Antibody variants against Immunity protein 7

An arginine projecting from a helix of Immunity protein 7, the target, met a pair of aspartates on the antibody Fv that served as the starting design. All structures and binding effects described here came from computation, and none was measured.

Target sequence: MFEYHGWITVRETAEDDDDDARLQEIVDGIAARIRELDSPYLLDLRWMNGEAFIHLGGFRNHHDPKIPAFFREVGQRAPGSYGLLHLWDDEDPGRENEFRVLRLVRGRVAEDTETLLSPCIPVLEDPFTPSA

Starting design: VH: EVQLVQSGAEVKKPGASVKVSCKASGYTVTWHFTHWVRQAPGQGLEWIGGIIPVAGRIVYRRKFQGRVTMTADTSTSTVYMELSSLRSEDTAVYYCARILPGSDDEVWGQGTLVTVSS VL: DVQVTQSPSSLSASVGDRVTITCRSSQSDSESKYMNPRSWYLHKPGKAPQLLIYEAKNRASGVPDRFSGSGSGTDFTLTISSLQPEDFATYYCMQDWRDILTFGQGTKVEIK

Modelled complex:
């Protein structure tokens, strides 16, 4: 199983330089990329309160390398961006029941482990209770 | 059809410069990291650097920093790599490639032979 | 900078043989699997390099299932389960770290 949940605030620069025309150009390019990916799951880009946001999420049988690659790609195209992407891959040896967290800060991605929640299978947090 | 088409072979003398072009068709170079990789005779693949035009981001391998300049003309969807102060060891086939590491979304140019001889 | 050492530098094999090629990186992917992706390439004279494996174990489109990738930490491996005549070529691993791409030195696979 492969489950992912994420969001990105799309920003043109990590510096204090405003250029709305460049931001619009970047957002248009990302929108075109989203159409090319043609995800059957949540992959939405829209303006909310003057900010450009991406929301993504899905649940499928196997790892999809395009998802973490897209998250990184947004950071490359929009070097001021911030966001988080939680990824769970139960076929990942040693990490079968943990979320990996990709953290986007100023266009650069770091990878961490989620320490607050295990995946949406309650076996680790809640003891299994067999039906009688 | 998505393609990268590179400029033709070049013969240069030591100390000169060479500028290789890489034109995209079927997509625009603006939104993608385009990388340059070379192979000298009898040697392996060697990454030189890459450019993503929309972000104004350019990365050079440290070995080439100071001798290489990468530029883009988004109106013609073309990326350029210029290598200066040429030496005989710069004789190689130079490739441009659209690479997104961690995916299979990549395209390679046909390669450009640059020969540096006296 | 990331350093990648590939071995062996060459090998001789026959059609049908199992071939294993290994790369060792100075940068572990133990805590950065998604941000330290590893790839394998096939390269023949006069042609552009061909992507075989991306993100360590995923076959690129059109790549036969006899090619597989594995490994984590510092070591990663390409395996060809049953070598075919078209597989005699030079193979390269590649690792990306912060948009810096590092190729291994290459492994030439020759007919025995």
């Amino acid at each position: 199983m492969f489950e992912y949940h994420g969001w990105i605030t799309v920003r043109e620069t990590a510096e204090d330089d405003d250029d709305d025309a460049r931001l619009q150009e970047i957002v248009d390019g990302i929108a075109a990329r989203i159409r090319e990916l043609d995800s059957p799951y949540l992959l939405d880009l829209r303006w909310m309160n003057g900010e450009a946001f991406i929301h993504l999420g899905g649940f499928r049988n196997h790892h999809d390398p395009k998802i973490p690659a897209f998250f990184r790609e947004v950071g490359q195209r929009a070097p001021g961006s911030y966001g988080l992407l939680h990824l769970w891959d139960d076929e990942d040896p040693g990490r079968e029941n943990e979320f990996r967290v990709l953290r986007l800060v100023r266009g650069r991605v770091a990878e961490d482990t989620e320490t607050l929640l295990s995946p949406c299978i309650p076996v680790l947090e809640d003891p299994f209770t067999p039906s009688a | 059809e998505v393609q990268l088409v590179q400029s033709g072979a070049e013969v240069k003398k030591p100390g000169a410069s060479v500028k290789v072009s890489c034109k995209a068709s079927g997509y625009t170079v603006t939104w993608h990291f385009t990388h340059w990789v070379r192979q000298a005779p009898g040697q392996g693949l060697e990454w030189i650097g890459g450019i993503i035009p929309v972000a104004g981001r350019i990365v050079y391998r440290r070995k080439f920093q100071g001798r290489v300049t990468m530029t883009a003309d988004t109106s013609t969807s073309t990326v350029y790599m210029e290598l200066s102060s040429l030496r005989s060891e710069d004789t190689a086939v130079y490739y441009c490639a659209r690479i997104l590491p961690g995916s299979d979304d990549e395209v390679w140019g046909q390669g450009t032979l640059v020969t540096v001889s006296s | 900078d990331v350093q990648v050492t590939q071995s062996p530098s060459s090998l001789s094999a026959s059609v049908g043989d199992r071939v294993t090629i290994t790369c060792r990186s100075s940068q572990s992917d133990s805590e950065s699997k998604y941000m330290n992706p590893r790839s394998w390439y096939l390269h023949k004279p006069g042609k552009a390099p061909q992507l075989l494996i991306y993100e360590a174990k995923n076959r690129a489109s059109g790549v036969p299932d006899r090619f597989s990738g594995s490994g984590s930490g510092t070591d990663f491996t390409l395996t060809i389960s049953s070598l075919q005549p078209e597989d005699f070529a030079t193979y390269y691993c590649m690792q990306d770290w912060r948009d810096i791409l590092t190729f291994g030195q290459g492994t030439k696979v020759e007919i025995k």

Numbering is sequential along each chain, and binder residues carry the label VH or VL. The arginine was target R72, and its partners were VL D96 and VL D99. VH W31 lay against target E25, I26, G29 and R77, while VL Y34 sat among target H63, P68, L87, R100, L102 and E111. Each variant was made from the best design so far and compared with it.

VL D99→H was flagged for a large predicted loss of affinity. This CDR-L3 aspartate had formed a salt bridge with target R72, and with histidine there the antibody could not be placed reliably. Histidine is bulkier and mostly uncharged, so it was probably a poor partner for the arginine. The edit was dropped.

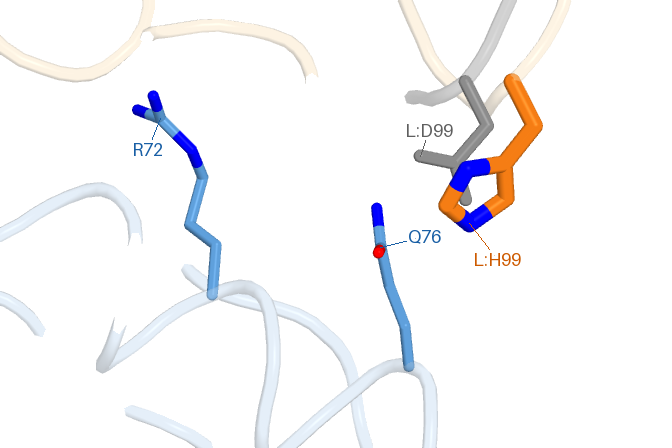
VL D99→H is shown near target R72 and Q76, with the old side chain gray, the new one orange and the target's residues blue. The close-ups each come from a single predicted structure, whose polar contacts are dashed; some don't hold up in repeat predictions, and the text doesn't count them.

For VH D105→P, binding was expected to fall. The aspartate, in CDR-H3, had paired with target R33. Proline has no charge to offer and also restricts the backbone. Either could have mattered, but the variant gave no trustworthy complex to inspect, and the aspartate stayed.

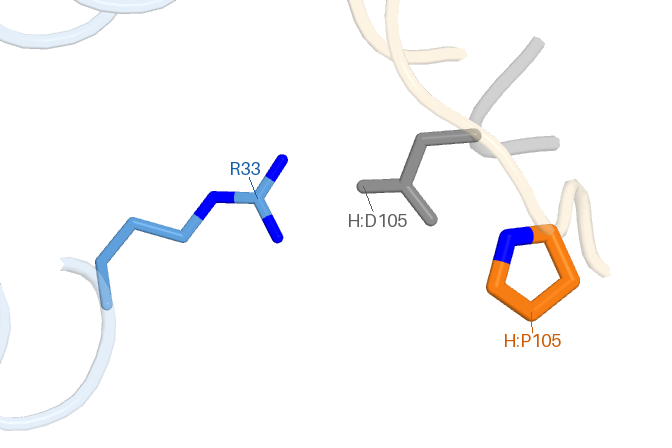
VH D105→P is shown beside target R33.

With VL Y54→R + VL E55→R + VL R98→G, predicted binding went down sharply. Framework residue VL Y54 had rested on target P65, VL E55 in CDR-L2 had hydrogen-bonded to target H63, and VL R98 in CDR-L3 had lacked a consistent partner. Adjacent arginines may have suited that histidine and proline patch badly, but the binding mode was unresolved and no single edit could be blamed. None was kept.

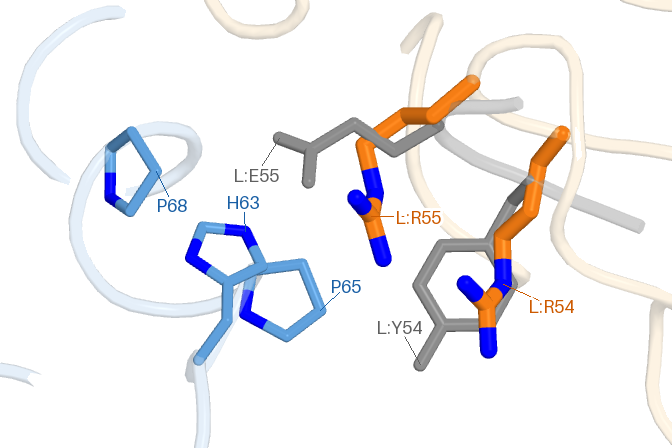
VL Y54→R and VL E55→R are shown with target H63, P65 and P68.

Introduced together, VH F33→K + VL Y34→L + VL E55→M were a major setback for modelled binding. They replaced a CDR-H1 ring lying on target Q76, the CDR-L1 ring nestled against target P68, L87 and L102, and the glutamate bonded to target H63. Lost aromatic packing was a plausible cause, though no dependable structure emerged to support it. The set was discarded.

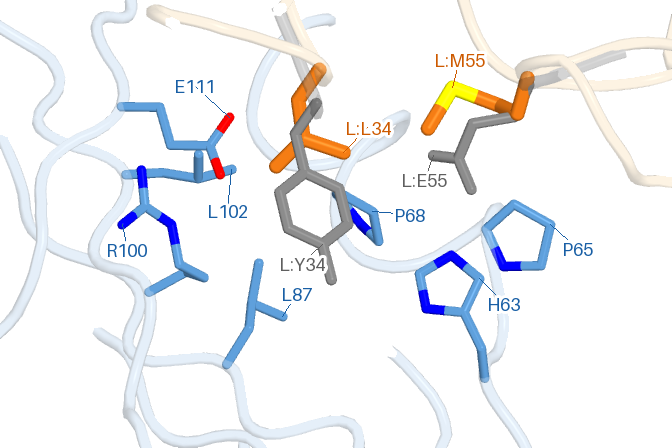
VL Y34→L and VL E55→M are shown among target H63, P65, P68, L87, R100, L102 and E111.

Versus the best design so far, VL Y34→R + VL M35→F + VL D99→Y was predicted to bind much more weakly, and its placement was uncertain. The edits put a charge at a partly hydrophobic site, enlarged the CDR-L1 residue touching target R72 and V109, and removed a salt bridge to target R72. Any of these could have contributed, and all were left behind.

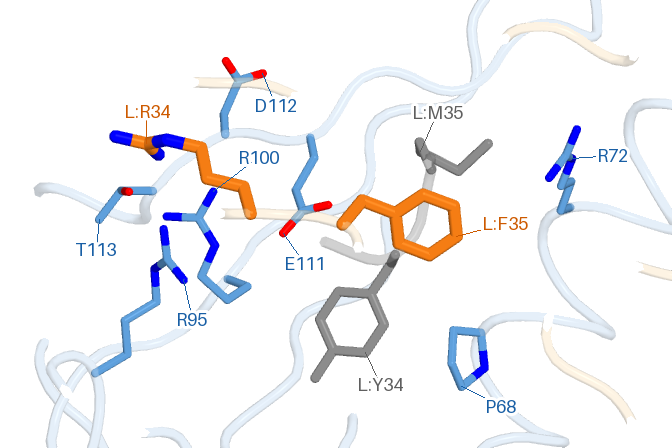
VL Y34→R and VL M35→F are shown near target P68, R72, R100 and E111, with the variant laid onto the earlier design's pose.

VH L100→W was computed to be strongly unfavorable for binding. The CDR-H3 leucine had fitted against target A69 and E73, a helical turn apart. Tryptophan may have been too large for that space, although no clear binding mode was available to confirm crowding. Leucine was retained.

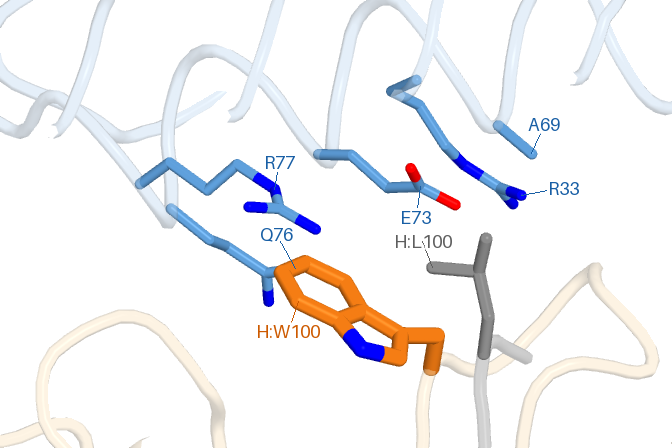
VH L100→W is shown with target R33, A69, E73, Q76 and R77.

VL D99→S drew a flag for a predicted loss of affinity, again without a reliable complex. Serine is small and polar but cannot form a salt bridge with target R72. Since both a small and a bulky replacement had fared worse, the missing negative charge was the likeliest shared cause. The starting design remained the best so far.

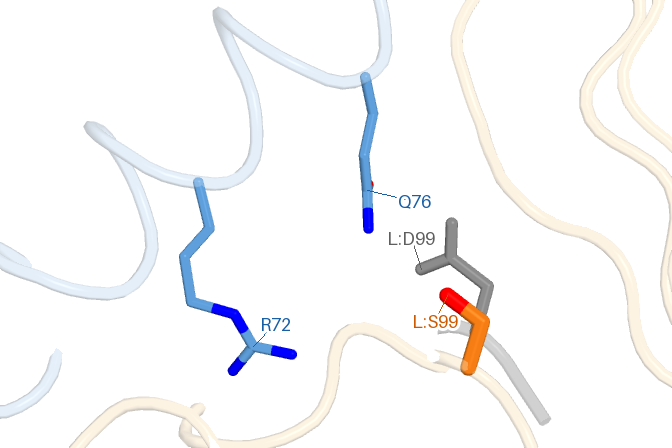
VL D99→S is shown beside target R72 and Q76.

For VL R98→D, binding was expected to rise. The arginine had made no lasting contact, whereas the aspartate formed a salt bridge with target R108. Reversing the charge probably suited a loop that faced target arginines. Elsewhere, VL M35 gained contact with target P68, while CDR-L1 lost polar contacts with target D89, R95 and R100. This variant became the best design so far.

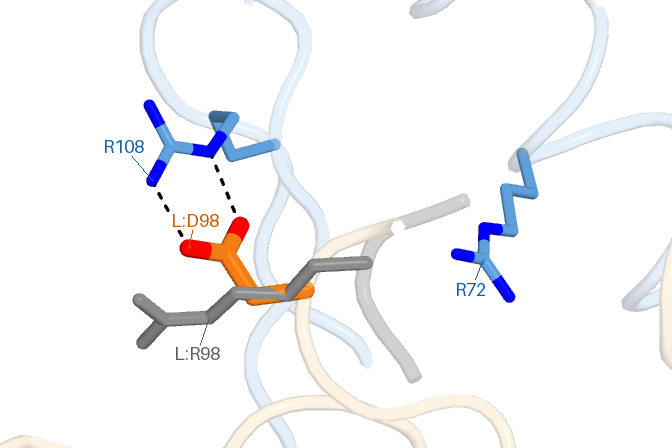
VL R98→D is shown with target R72 and R108.

With VL D98→E, predicted binding went down. Glutamate kept the salt bridge to target R108 and also lay against that residue, but VL M35 left target P68, VL E55 lost its hydrogen bond to target H63, and VL K57 lost a salt bridge to target D89. The extra methylene may have nudged the light chain, suggesting that length mattered as well as charge. Aspartate stayed.

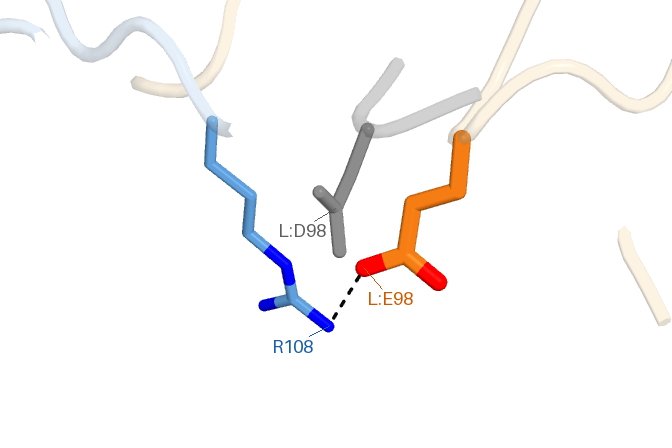
VL D98→E is shown beside target R108.

Introduced into CDR-H2, VH R57→Y was a severe setback for predicted binding and was not kept. The arginine had lain against target R108 despite their like charges. Removing that repulsion might have seemed helpful, yet the variant had no well-defined position on the target. The contacts did not explain this result.

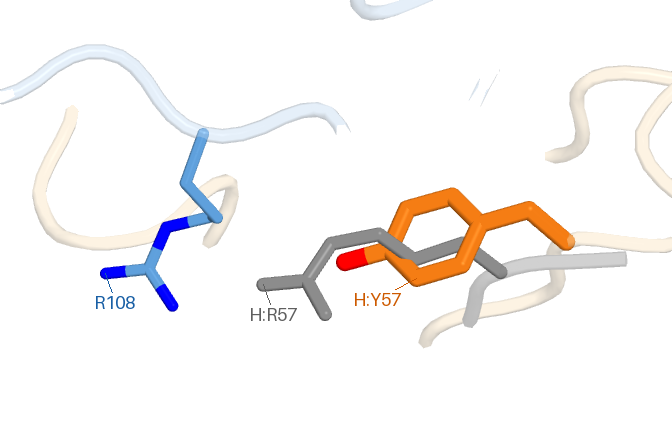
VH R57→Y is shown next to target R108.

Versus the best design so far, the VL K33→E variant was modelled as the weaker binder. The CDR-L1 lysine had shared a backbone hydrogen bond with target E111, and glutamate instead formed a salt bridge with target R100. Although VL S32 and VL Y34 gained contacts, VL M35 lost its hold on target P68, R72 and V109. The new charge pair apparently did not repay the rearrangement of the loop, and lysine was retained.

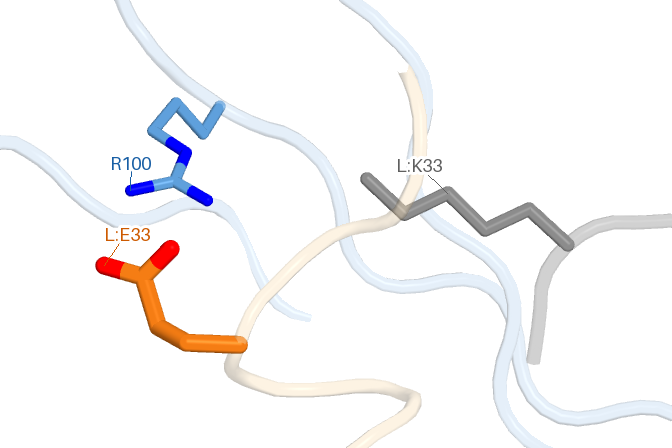
VL K33→E is shown with target R100, the old binder laid onto the new pose.

VH A55→L was highly unfavorable for computed binding. The CDR-H2 alanine had sat against P79 in a target loop. A spot that accommodates a methyl group may have had no room for leucine, though the resulting complex was too uncertain to show this. The edit was set aside.

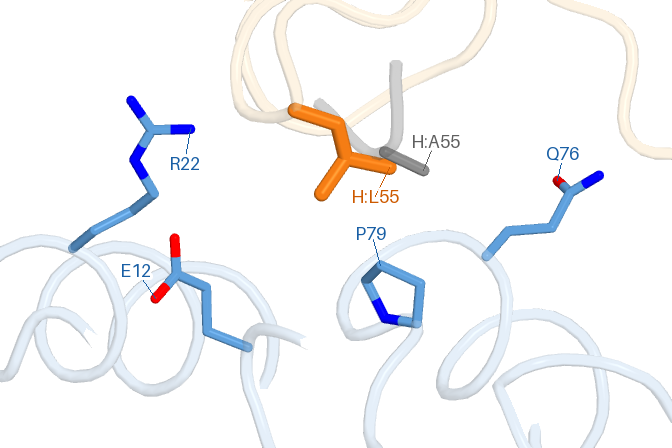
VH A55→L is shown among target E12, R22, Q76 and P79.

VH T30→S + VL Y34→F + VL N58→Y was flagged for a predicted gain in affinity. In CDR-H1, serine hydrogen-bonded to target E25, where threonine had had no regular partner. In CDR-L2, tyrosine kept the asparagine's contact with target P65 and extended to target H63, as a broad ring can. VL residue 34 only grazed the target in this comparison, with or without its hydroxyl. VH W31 and VH A55 also gained contacts with target R77. No edit could be credited alone, and all three were carried forward.

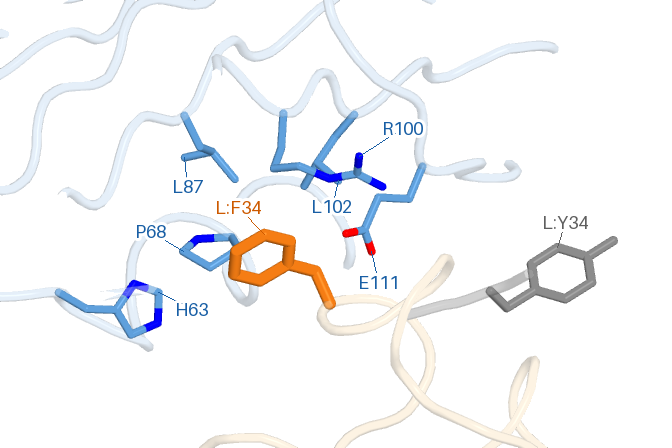
VL Y34→F is shown among target H63, P68, L87, R100, L102 and E111, the old binder laid onto the new pose.

For VH I52→L + VL S30→E + VL D99→Y, binding was expected to fall. The CDR-H2 leucine touched target Q76 as isoleucine had, and the CDR-L1 glutamate gained a backbone hydrogen bond to target R95. Tyrosine leaned on target R72 and Q76, replacing the aspartate's salt bridge and hydrogen bond. That trade fitted the earlier losses at VL D99, although it was not isolated here. The variant was dropped.

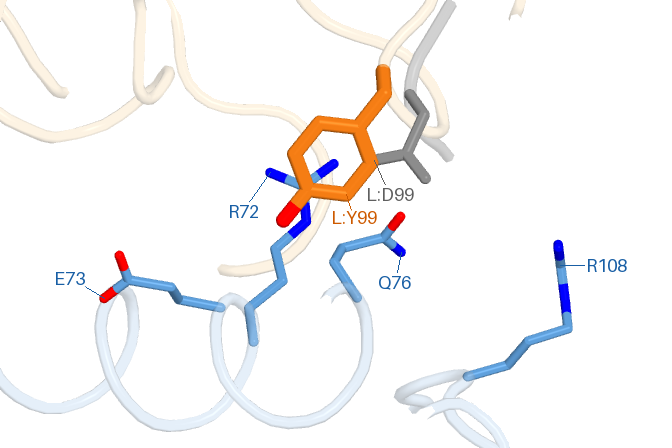
VL D99→Y is shown with target R72, E73, Q76 and R108.

With VL S30→E alone, predicted binding stayed about the same. Serine had had no steady partner, and the new hydrogen bond to target R95 used the backbone, which needs no particular side chain. This suggested that the preceding loss had come from the other edits in that set. Serine was kept.

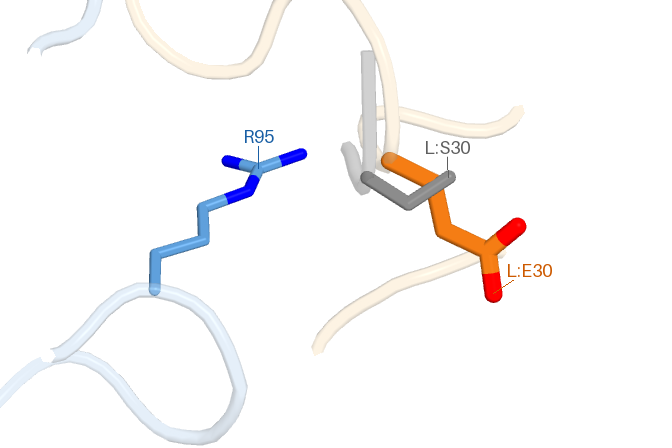
VL S30→E is shown beside target R95.

Introduced as a group, VH V54→A + VL S32→I + VL D99→A were a setback for modelled binding. The CDR-H2 valine had pressed against target E25 and R77, whereas alanine only brushed the former. The CDR-L1 isoleucine covered target V109, A110 and E111, where serine had hardly reached. VL A99 touched target Q76 but gave up the salt bridge to target R72. The antibody also shifted on the target, and the added packing apparently failed to offset the losses. These edits were not adopted.

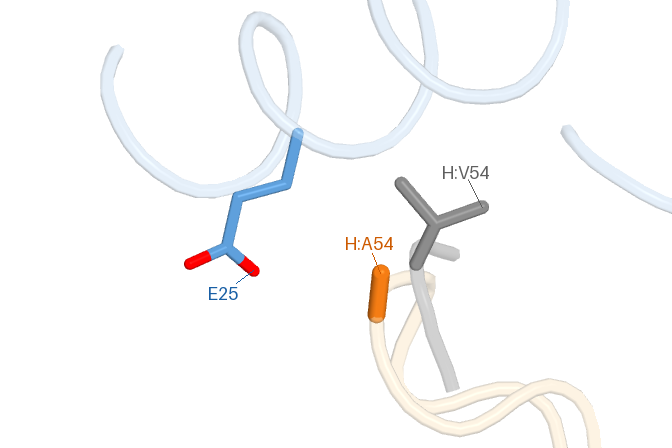
VH V54→A is shown with target E25, the old binder laid onto the new pose.

Versus the best design so far, the VH H32→Y variant was predicted to be the stronger binder. The CDR-H1 histidine had skimmed target R77, and tyrosine only lightly touched target E36 and R77, so its own contacts explained little. Neighboring VH W31, however, traded packing against target I26 and R77 for target D28 and A32, and gained a hydrogen bond to the backbone of target E25. VH L100 lost contact with target E73. The larger ring may have helped indirectly by reseating the tryptophan, and the edit was kept.

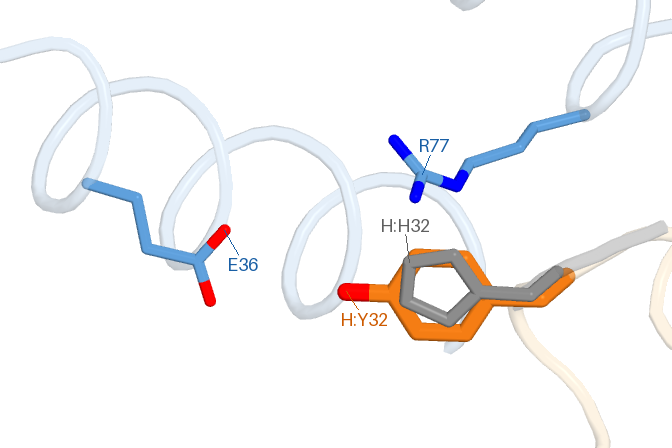
VH H32→Y is shown with target E36 and R77.

That variant was the best overall and was predicted to bind far better than the start. It carried VH T30→S + VH H32→Y + VL Y34→F + VL N58→Y + VL R98→D, and its interface was modelled with confidence.

Final design: VH: EVQLVQSGAEVKKPGASVKVSCKASGYTVSWYFTHWVRQAPGQGLEWIGGIIPVAGRIVYRRKFQGRVTMTADTSTSTVYMELSSLRSEDTAVYYCARILPGSDDEVWGQGTLVTVSS VL: DVQVTQSPSSLSASVGDRVTITCRSSQSDSESKFMNPRSWYLHKPGKAPQLLIYEAKYRASGVPDRFSGSGSGTDFTLTISSLQPEDFATYYCMQDWDDILTFGQGTKVEIK

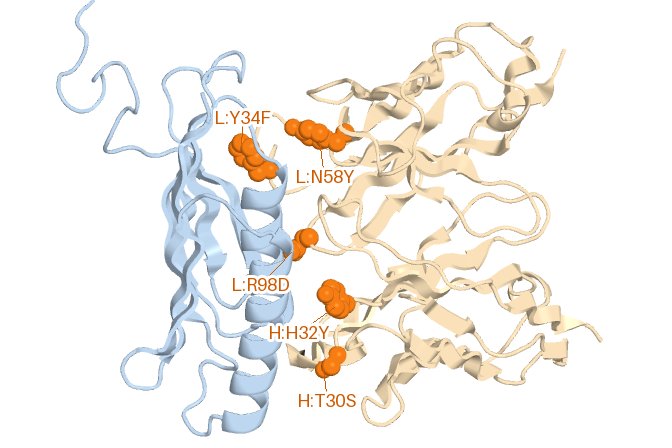
The whole final complex is shown with the target pale blue, the binder pale orange and the side chains that differ from the start as orange spheres.

Against this target, the predictions most clearly favored an acidic CDR-L3, with VL D96 and VL D99 facing target R72 and VL D98 facing target R108. At VL position 98, aspartate did better than either arginine or glutamate. The predictions also preferred aspartate to proline at VH position 105, opposite target R33.

Around those charges, the favored design used aromatic packing. VH W31 lay on the helix bearing target D28, G29 and A32, with VH Y32 beside it, and VH F33 rested on target Q76. In the final complex, VL F34 sat among target H63, P68, L87, L102 and E111, and VL Y58 covered target P65. The small polar VH S30 reached target E25, although it had been tested only together with VL F34 and VL Y58.

The predictions disfavored removing the charge at VL D99, adding bulk at VH A55 or VH L100, exchanging VH R57 for tyrosine and reversing the charge at VL K33. Variants lacking an aromatic ring at VL position 34 also fared poorly, though always alongside other edits. A new salt bridge or added packing did not ensure better predicted binding, so each had to be weighed against what the rest of the interface gave up.